The target was the large ribosomal subunit protein uL24 from Leptospiraceae: MAQMEYSKYRRTRLKVGDEVIVVAGKEKGKRGQIMFIDKNKDRVVVQGINRQKRFQRPTQENPQGGVMEVEGTIHISNVMFYDAKSKSGMRVGYRVNPDGSKIRVGRKAGEEKELKEKAEK

The starting binder was a 118-residue nanobody: QVQLVESGGGLVRPGGSLRLSCAASGSDTIFNNMGWYRQAPGKQRELVARISSGGGAEYADSVKGRFTISRDNAKNAVYLQMNSLKPEDTAVYYCNAVDYSRGGLQYWGQGTQVTVSS

Residues are numbered sequentially along each chain, not by an antibody scheme. The site lay mainly on the target's strands. Binder Tyr100, in CDR3, rested against target Met35, Phe36, Val45 and Val70 and hydrogen-bonded to Glu71. CDR1 met target Met35 and Phe36, CDR2 made polar contacts with target Gln33, Gln47, Arg51 and Glu71, and the framework covered target Met68. All structures were predicted and all outcomes computed by comparing them; nothing was measured. Each variant was built on the best design so far, called the template, and all changes were to the binder.

Carrying Asn33 to Phe, Ile51 to Leu and Tyr100 to Lys, the modelled complex appeared far less stable than the template's. No reliable pose emerged. Lysine lacks the ring that had covered target Met35, Phe36 and Val45, a plausible cause, although the other changes may have contributed.

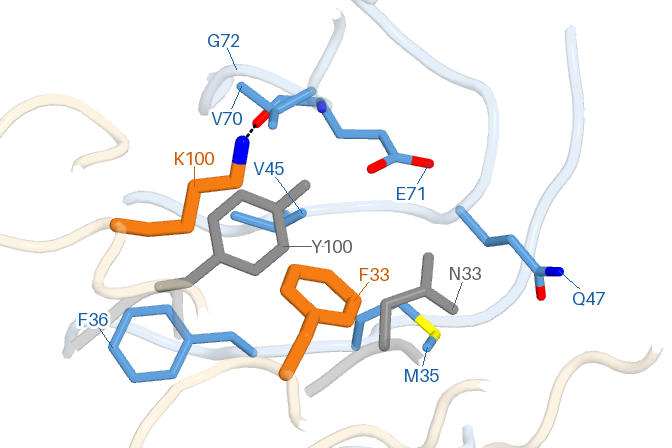
Tyr100 to Lys and Asn33 to Phe, with old side chains gray, new ones orange, and target residues, including Met35, Phe36 and Glu71, blue. In every panel, a dashed line is a polar contact in that particular model; a bond that most other predictions lack is treated as absent in the text.

The variant with Ser52 to Lys and Gly104 to Tyr was predicted to bind less tightly than the template. Its placement was uncertain. Binder Ser52 had hydrogen-bonded to target Gln33 beside Met35, where a long, charged side chain may have fitted poorly.

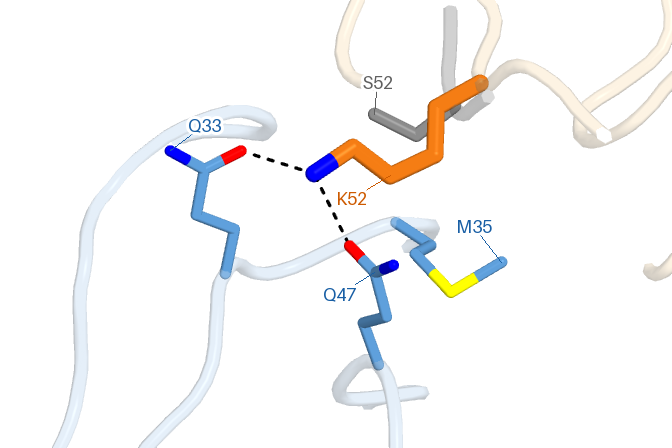
Ser52 to Lys, near target Gln33, Met35 and Gln47.

For Ser52 to Asn with Gly54 to Ala, both in CDR2, the predicted binding outcome was a gain. The Asn52 amide kept the contacts with target Gln33 and Met35 and added packing and a hydrogen bond with Gln47, whereas Ala54 only grazed target Gly17. Asparagine therefore seemed the likelier contributor, though it was not tested alone. Both changes entered the template.

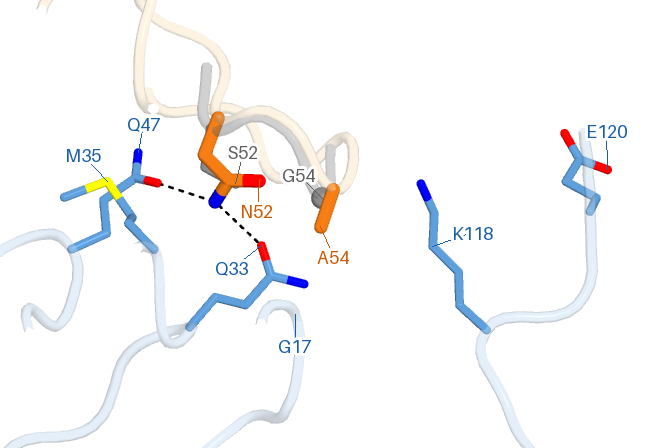
Ser52 to Asn and Gly54 to Ala, near target Gly17, Gln33 and Gln47.

With Asn33 to His, Arg50 to Gly and Tyr100 to His, predicted engagement of the target waned sharply. The binder could not be placed reliably. Glycine removed the side chain that had formed a salt bridge with target Glu71, also a partner of binder Tyr100, so the losses may have compounded.

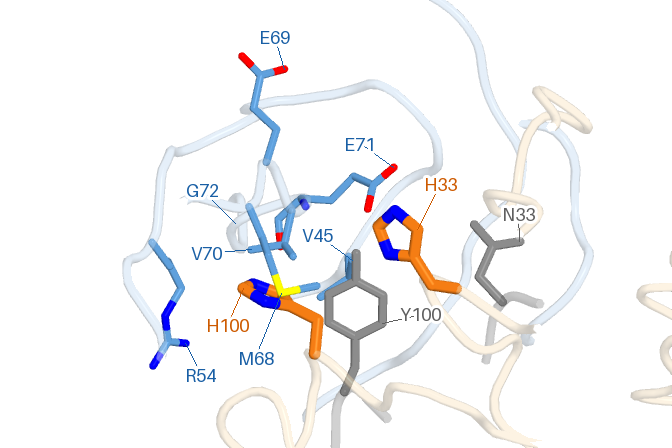
Tyr100 to His and Asn33 to His, near target Val45, Val70 and Glu71.

With Asn33 to Asp and Asn52 to Met, computed binding came out weaker than for the template. Met52 preserved packing but could not replace the hydrogen bonds to target Gln33 and Gln47. Asp33 brought a negative charge near target Glu71, probably an unfavorable pairing, and binder Tyr100 lost part of its contact with that glutamate.

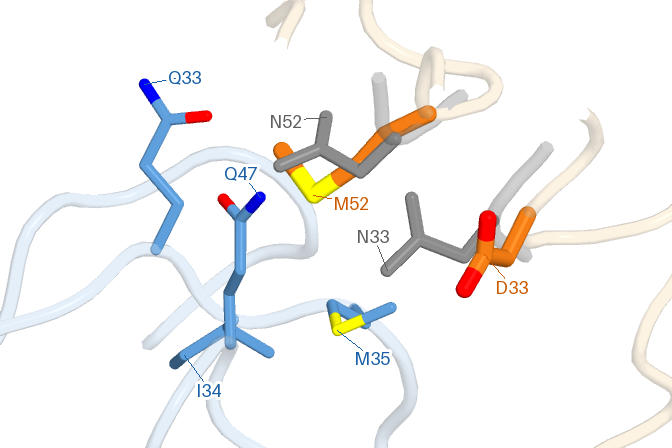
Asn52 to Met and Asn33 to Asp, near target Gln33, Met35 and Gln47.

Leu105 to Glu, in CDR3, was predicted to leave complex formation essentially unaffected, and was not kept. Packing against target Gln56 disappeared, while binder Arg45 gained contact with target Met68. The leucine's contribution seemed small or readily offset.

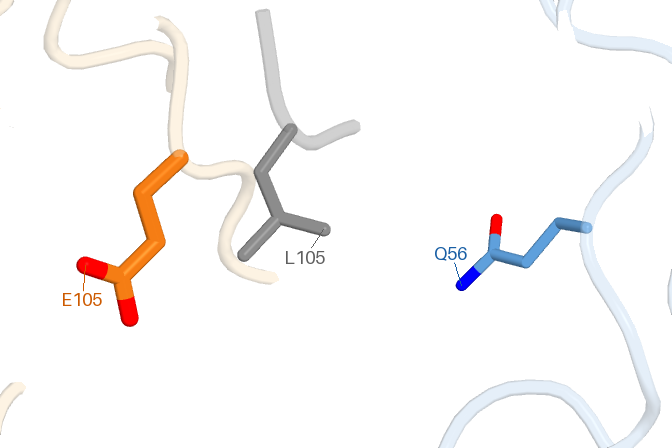
Leu105 to Glu, beside target Gln56.

Carrying Asn33 to Leu, Ala54 to Tyr and Gly104 to Ala, the modelled complex appeared more stable, and this variant became the template. Tyr54 spread across target Val16, Gly17, Lys118, Ala119 and Glu120 and hydrogen-bonded to the Val16 backbone. Neighboring binder Ser53 gained hydrogen bonds to target Glu120 and Lys121. Leu33 stayed against target Met35 and Ala104 made only glancing contacts, which suggested, without proving, that the enlarged CDR2 surface mattered most.

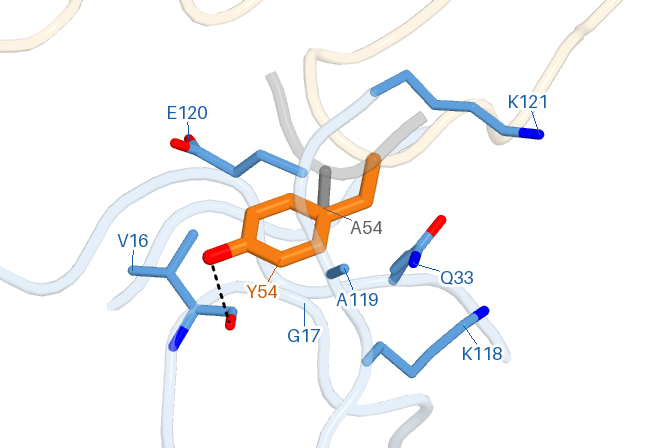
Ala54 to Tyr, near target Val16, Gly17 and Lys118 through Lys121.

The variant with Tyr54 to Leu and Tyr100 to Ala was expected to bind far less tightly than the template. Without the two rings, the binder adopted a different pose, with Leu54 against target Gln47 and Gly48 and Ala100 against Val70. Neither new side chain could supply tyrosine's hydrogen bonds.

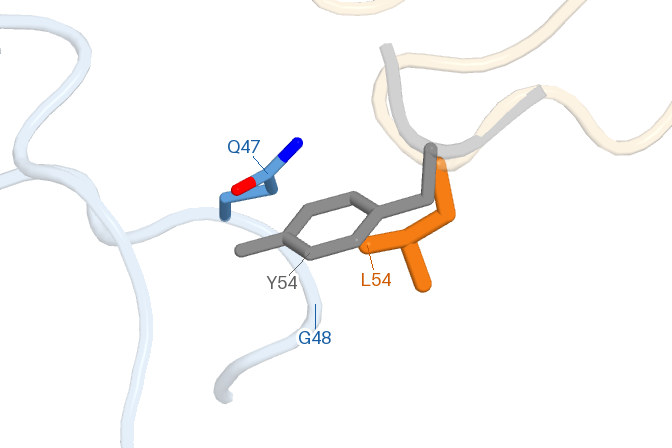
Tyr54 to Leu, near target Gln47 and Gly48, with the template superimposed on the variant's pose.

For Tyr54 to Leu with Gly56 to Ser, the computed outcome was a loss. The pose shifted, Leu54 again lay against target Gln47 and Gly48, and position 56 lost its backbone hydrogen bond to target Gln47. Bonds to target Glu120 and Lys121 also vanished, consistent with binder Tyr54 helping to hold the target's C-terminal tail.

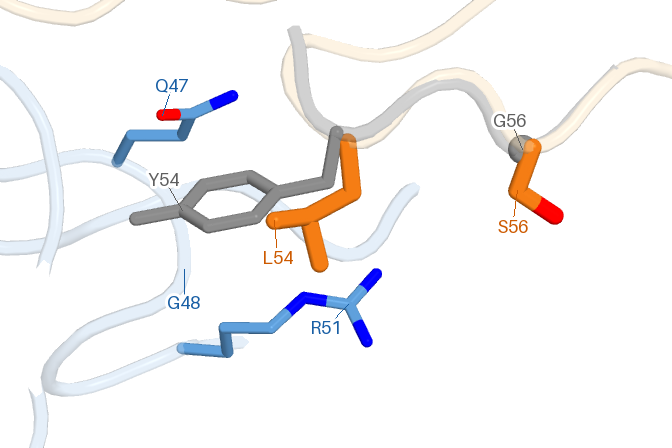
Tyr54 to Leu and Gly56 to Ser, near target Gln47, Gly48 and Arg51, with the template superimposed on the variant's pose.

With Leu105 to Tyr, predicted engagement persisted about unchanged, and the template was retained. The ring lay against target Gln56, which leucine had only brushed in this template, but the added contact brought no evident benefit.

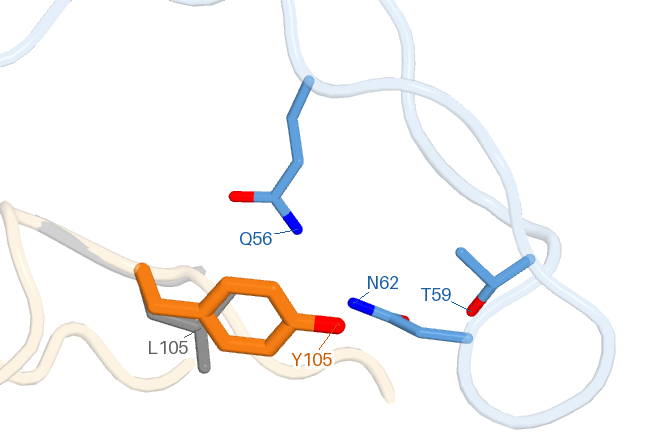
Leu105 to Tyr, near target Gln56, Thr59 and Asn62.

With Asn52 to Gln, Glu58 to Trp and Tyr100 to Leu, modelled binding came out much weaker. No dependable pose was available to explain this, but the changes removed both the acid that had paired with target Arg51 and the tyrosine that had bonded to target Glu71.

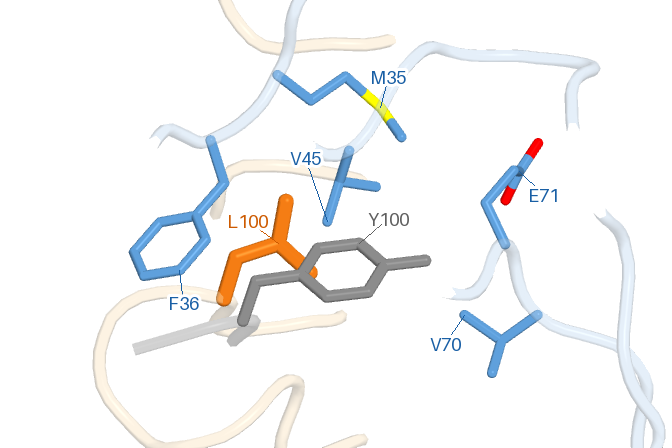
Tyr100 to Leu, overlaid on the template's pose near target Met35, Phe36 and Glu71.

Ser53 to Arg with Tyr100 to Gly was predicted to disfavor complex formation strongly. The arrangement of the chains was unresolved. Glycine left no side chain to cover the target's hydrophobic patch, and arginine may have disturbed the bonds that serine had made with the target's tail.

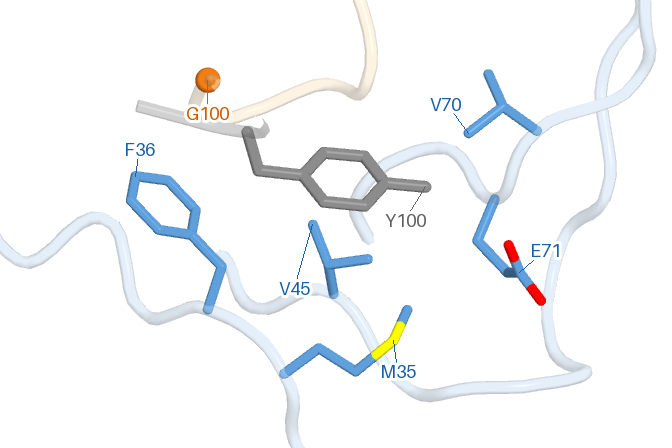
Tyr100 to Gly, overlaid on the template's pose near target Met35, Phe36 and Val45.

Carrying Ile30 to His, Tyr54 to Leu and Tyr100 to Trp, the modelled complex appeared far less stable. It had no trustworthy pose. Tryptophan is aromatic but bulkier than tyrosine and lacks its hydroxyl; its effect could not be separated from those of the accompanying changes.

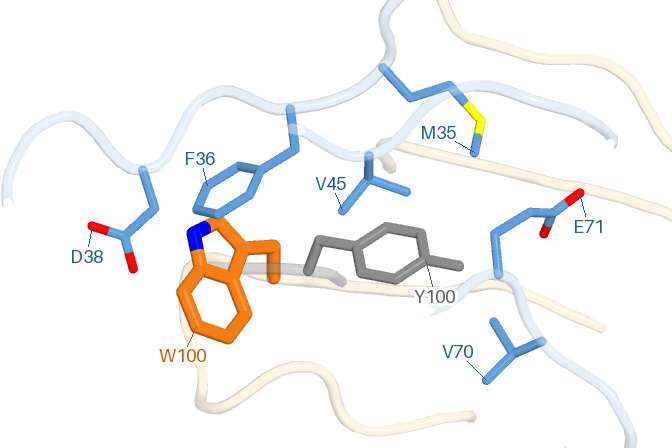
Tyr100 to Trp, overlaid on the template's pose near target Phe36, Asp38 and Glu71.

The variant with Asn32 to Trp, Asn52 to Ser and Ser101 to Phe was predicted to bind much less tightly. Trp32 leaned on target Phe36 but lost the hydrogen bond to the Met35 backbone, and Ser52 bonded to neither target Gln33 nor Gln47. The pose shifted and CDR2 lost its bonds to target Val16, Glu120 and Lys121, perhaps because the added bulk displaced the binder.

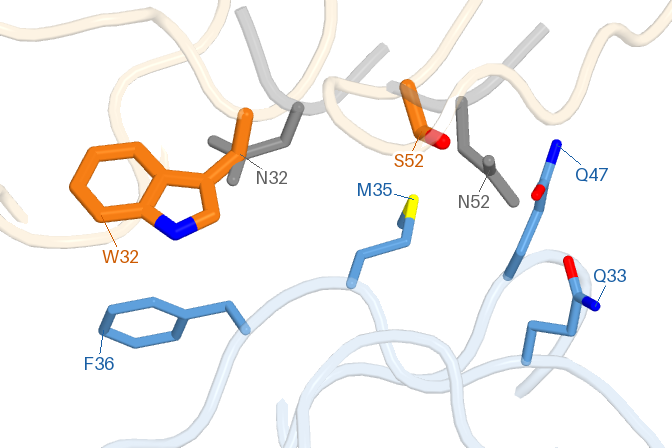
Asn52 to Ser and Asn32 to Trp, near target Gln33, Met35, Phe36 and Gln47.

For Gln106 to Phe, in CDR3, the predicted outcome was a gain, and the change was carried forward. The backbone kept its hydrogen bond to target Gln56 and added one to Asn62, while the ring settled against target Gln56, Gly66 and Met68. A flat, nonpolar side chain probably buried this surface better than glutamine had.

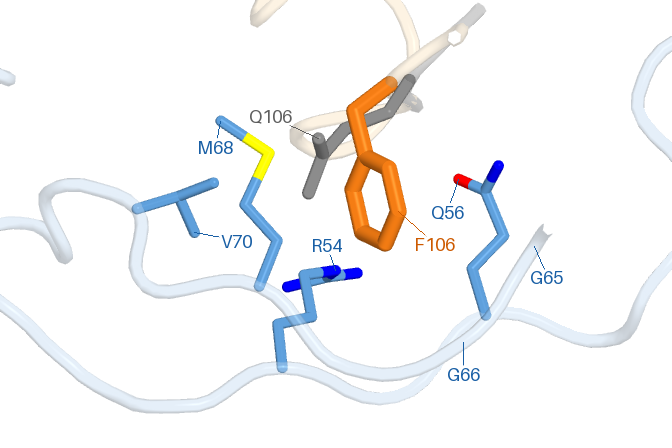
Gln106 to Phe, near target Gln56, Gly66 and Met68.

With Val98 to Thr, Tyr100 to Ile and Ser101 to Gln, computed engagement waned. Ile100 still touched target Phe36 and Val45 but gave up Met35 and the hydrogen bonds to Glu71. Thr98 made little contact, and new packing of Gln101 against target Phe36 apparently did not compensate.

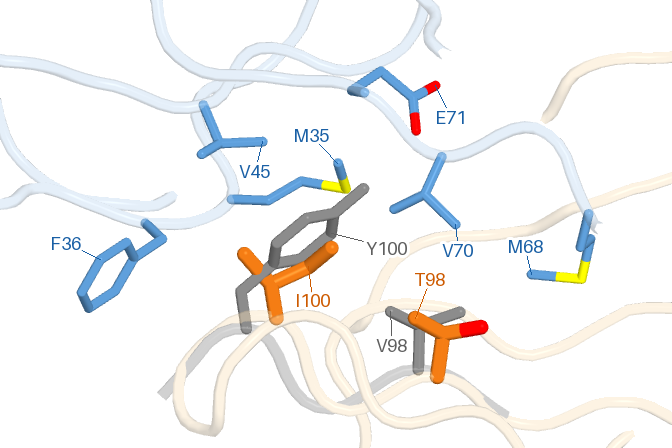
Tyr100 to Ile and Val98 to Thr, near target Phe36, Val45, Met68 and Glu71.

With Phe106 to Leu, predicted binding came out weaker. Leucine retained the backbone hydrogen bonds and the packing against target Gln56 and Met68 but no longer reached Gly66, suggesting that the ring's breadth mattered as well as its hydrophobicity.

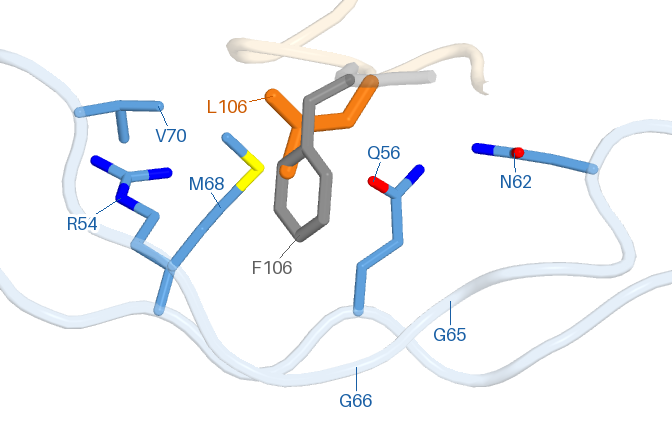
Phe106 to Leu, near target Gln56, Gly66 and Met68.

Ile30 to Tyr with Asn32 to Trp, both in CDR1, was predicted to disfavor complex formation. Tyr30 gained a hydrogen bond to target Glu120 as binder Ser53 lost its own. Trp32 kept the bond to the target's Met35 backbone and added packing against Met35 and Phe36, so the contacts did not readily explain the decline.

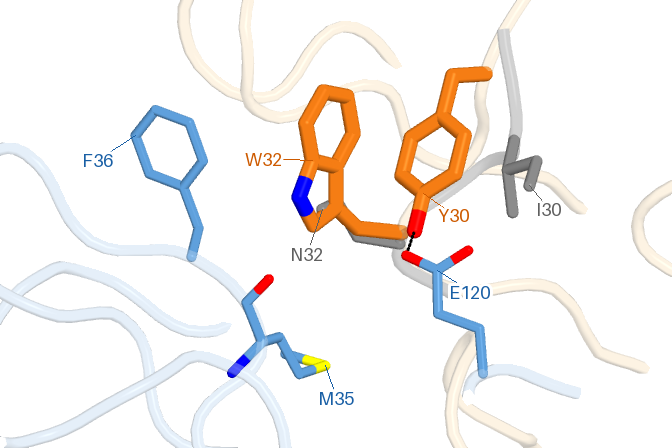
Asn32 to Trp and Ile30 to Tyr, near target Met35, Phe36 and Glu120.

The best design overall carried Asn33 to Leu, Ser52 to Asn, Gly54 to Tyr, Gly104 to Ala and Gln106 to Phe. It had a confidently modelled interface and was predicted to bind far better than the starting nanobody. Its sequence was: QVQLVESGGGLVRPGGSLRLSCAASGSDTIFNLMGWYRQAPGKQRELVARINSYGGAEYADSVKGRFTISRDNAKNAVYLQMNSLKPEDTAVYYCNAVDYSRGALFYWGQGTQVTVSS

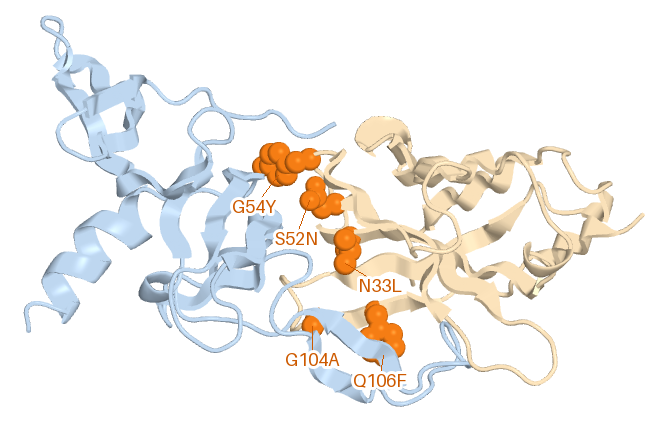
The final complex, with the target pale blue, the binder pale orange and side chains differing from the start as orange spheres.

The predictions favored a binder with aromatic residues on three parts of this target: Tyr100 over target Met35, Phe36 and Val45, bonded to Glu71; Tyr54 against target Val16, Gly17 and the tail; and Phe106 over target Gln56, Gly66 and Met68. Of these, only position 106 was tested in isolation. Compact polar side chains accompanied them, with binder Asn52 bridging target Gln33 and Gln47, Ser53 holding the target's tail and Asn32 meeting the backbone of target Met35. Binder Arg50 and Glu58 paired with the opposite charges of target Glu71 and Arg51, while position 105 tolerated both an acid and an aromatic ring.

The predictions disfavored every variant that replaced binder Tyr100, Tyr54 or Asn52, as well as leucine in place of Phe106. Tryptophan at binder position 32 and an acid at position 33, near target Glu71, also seemed best avoided, although each was seen only alongside other changes.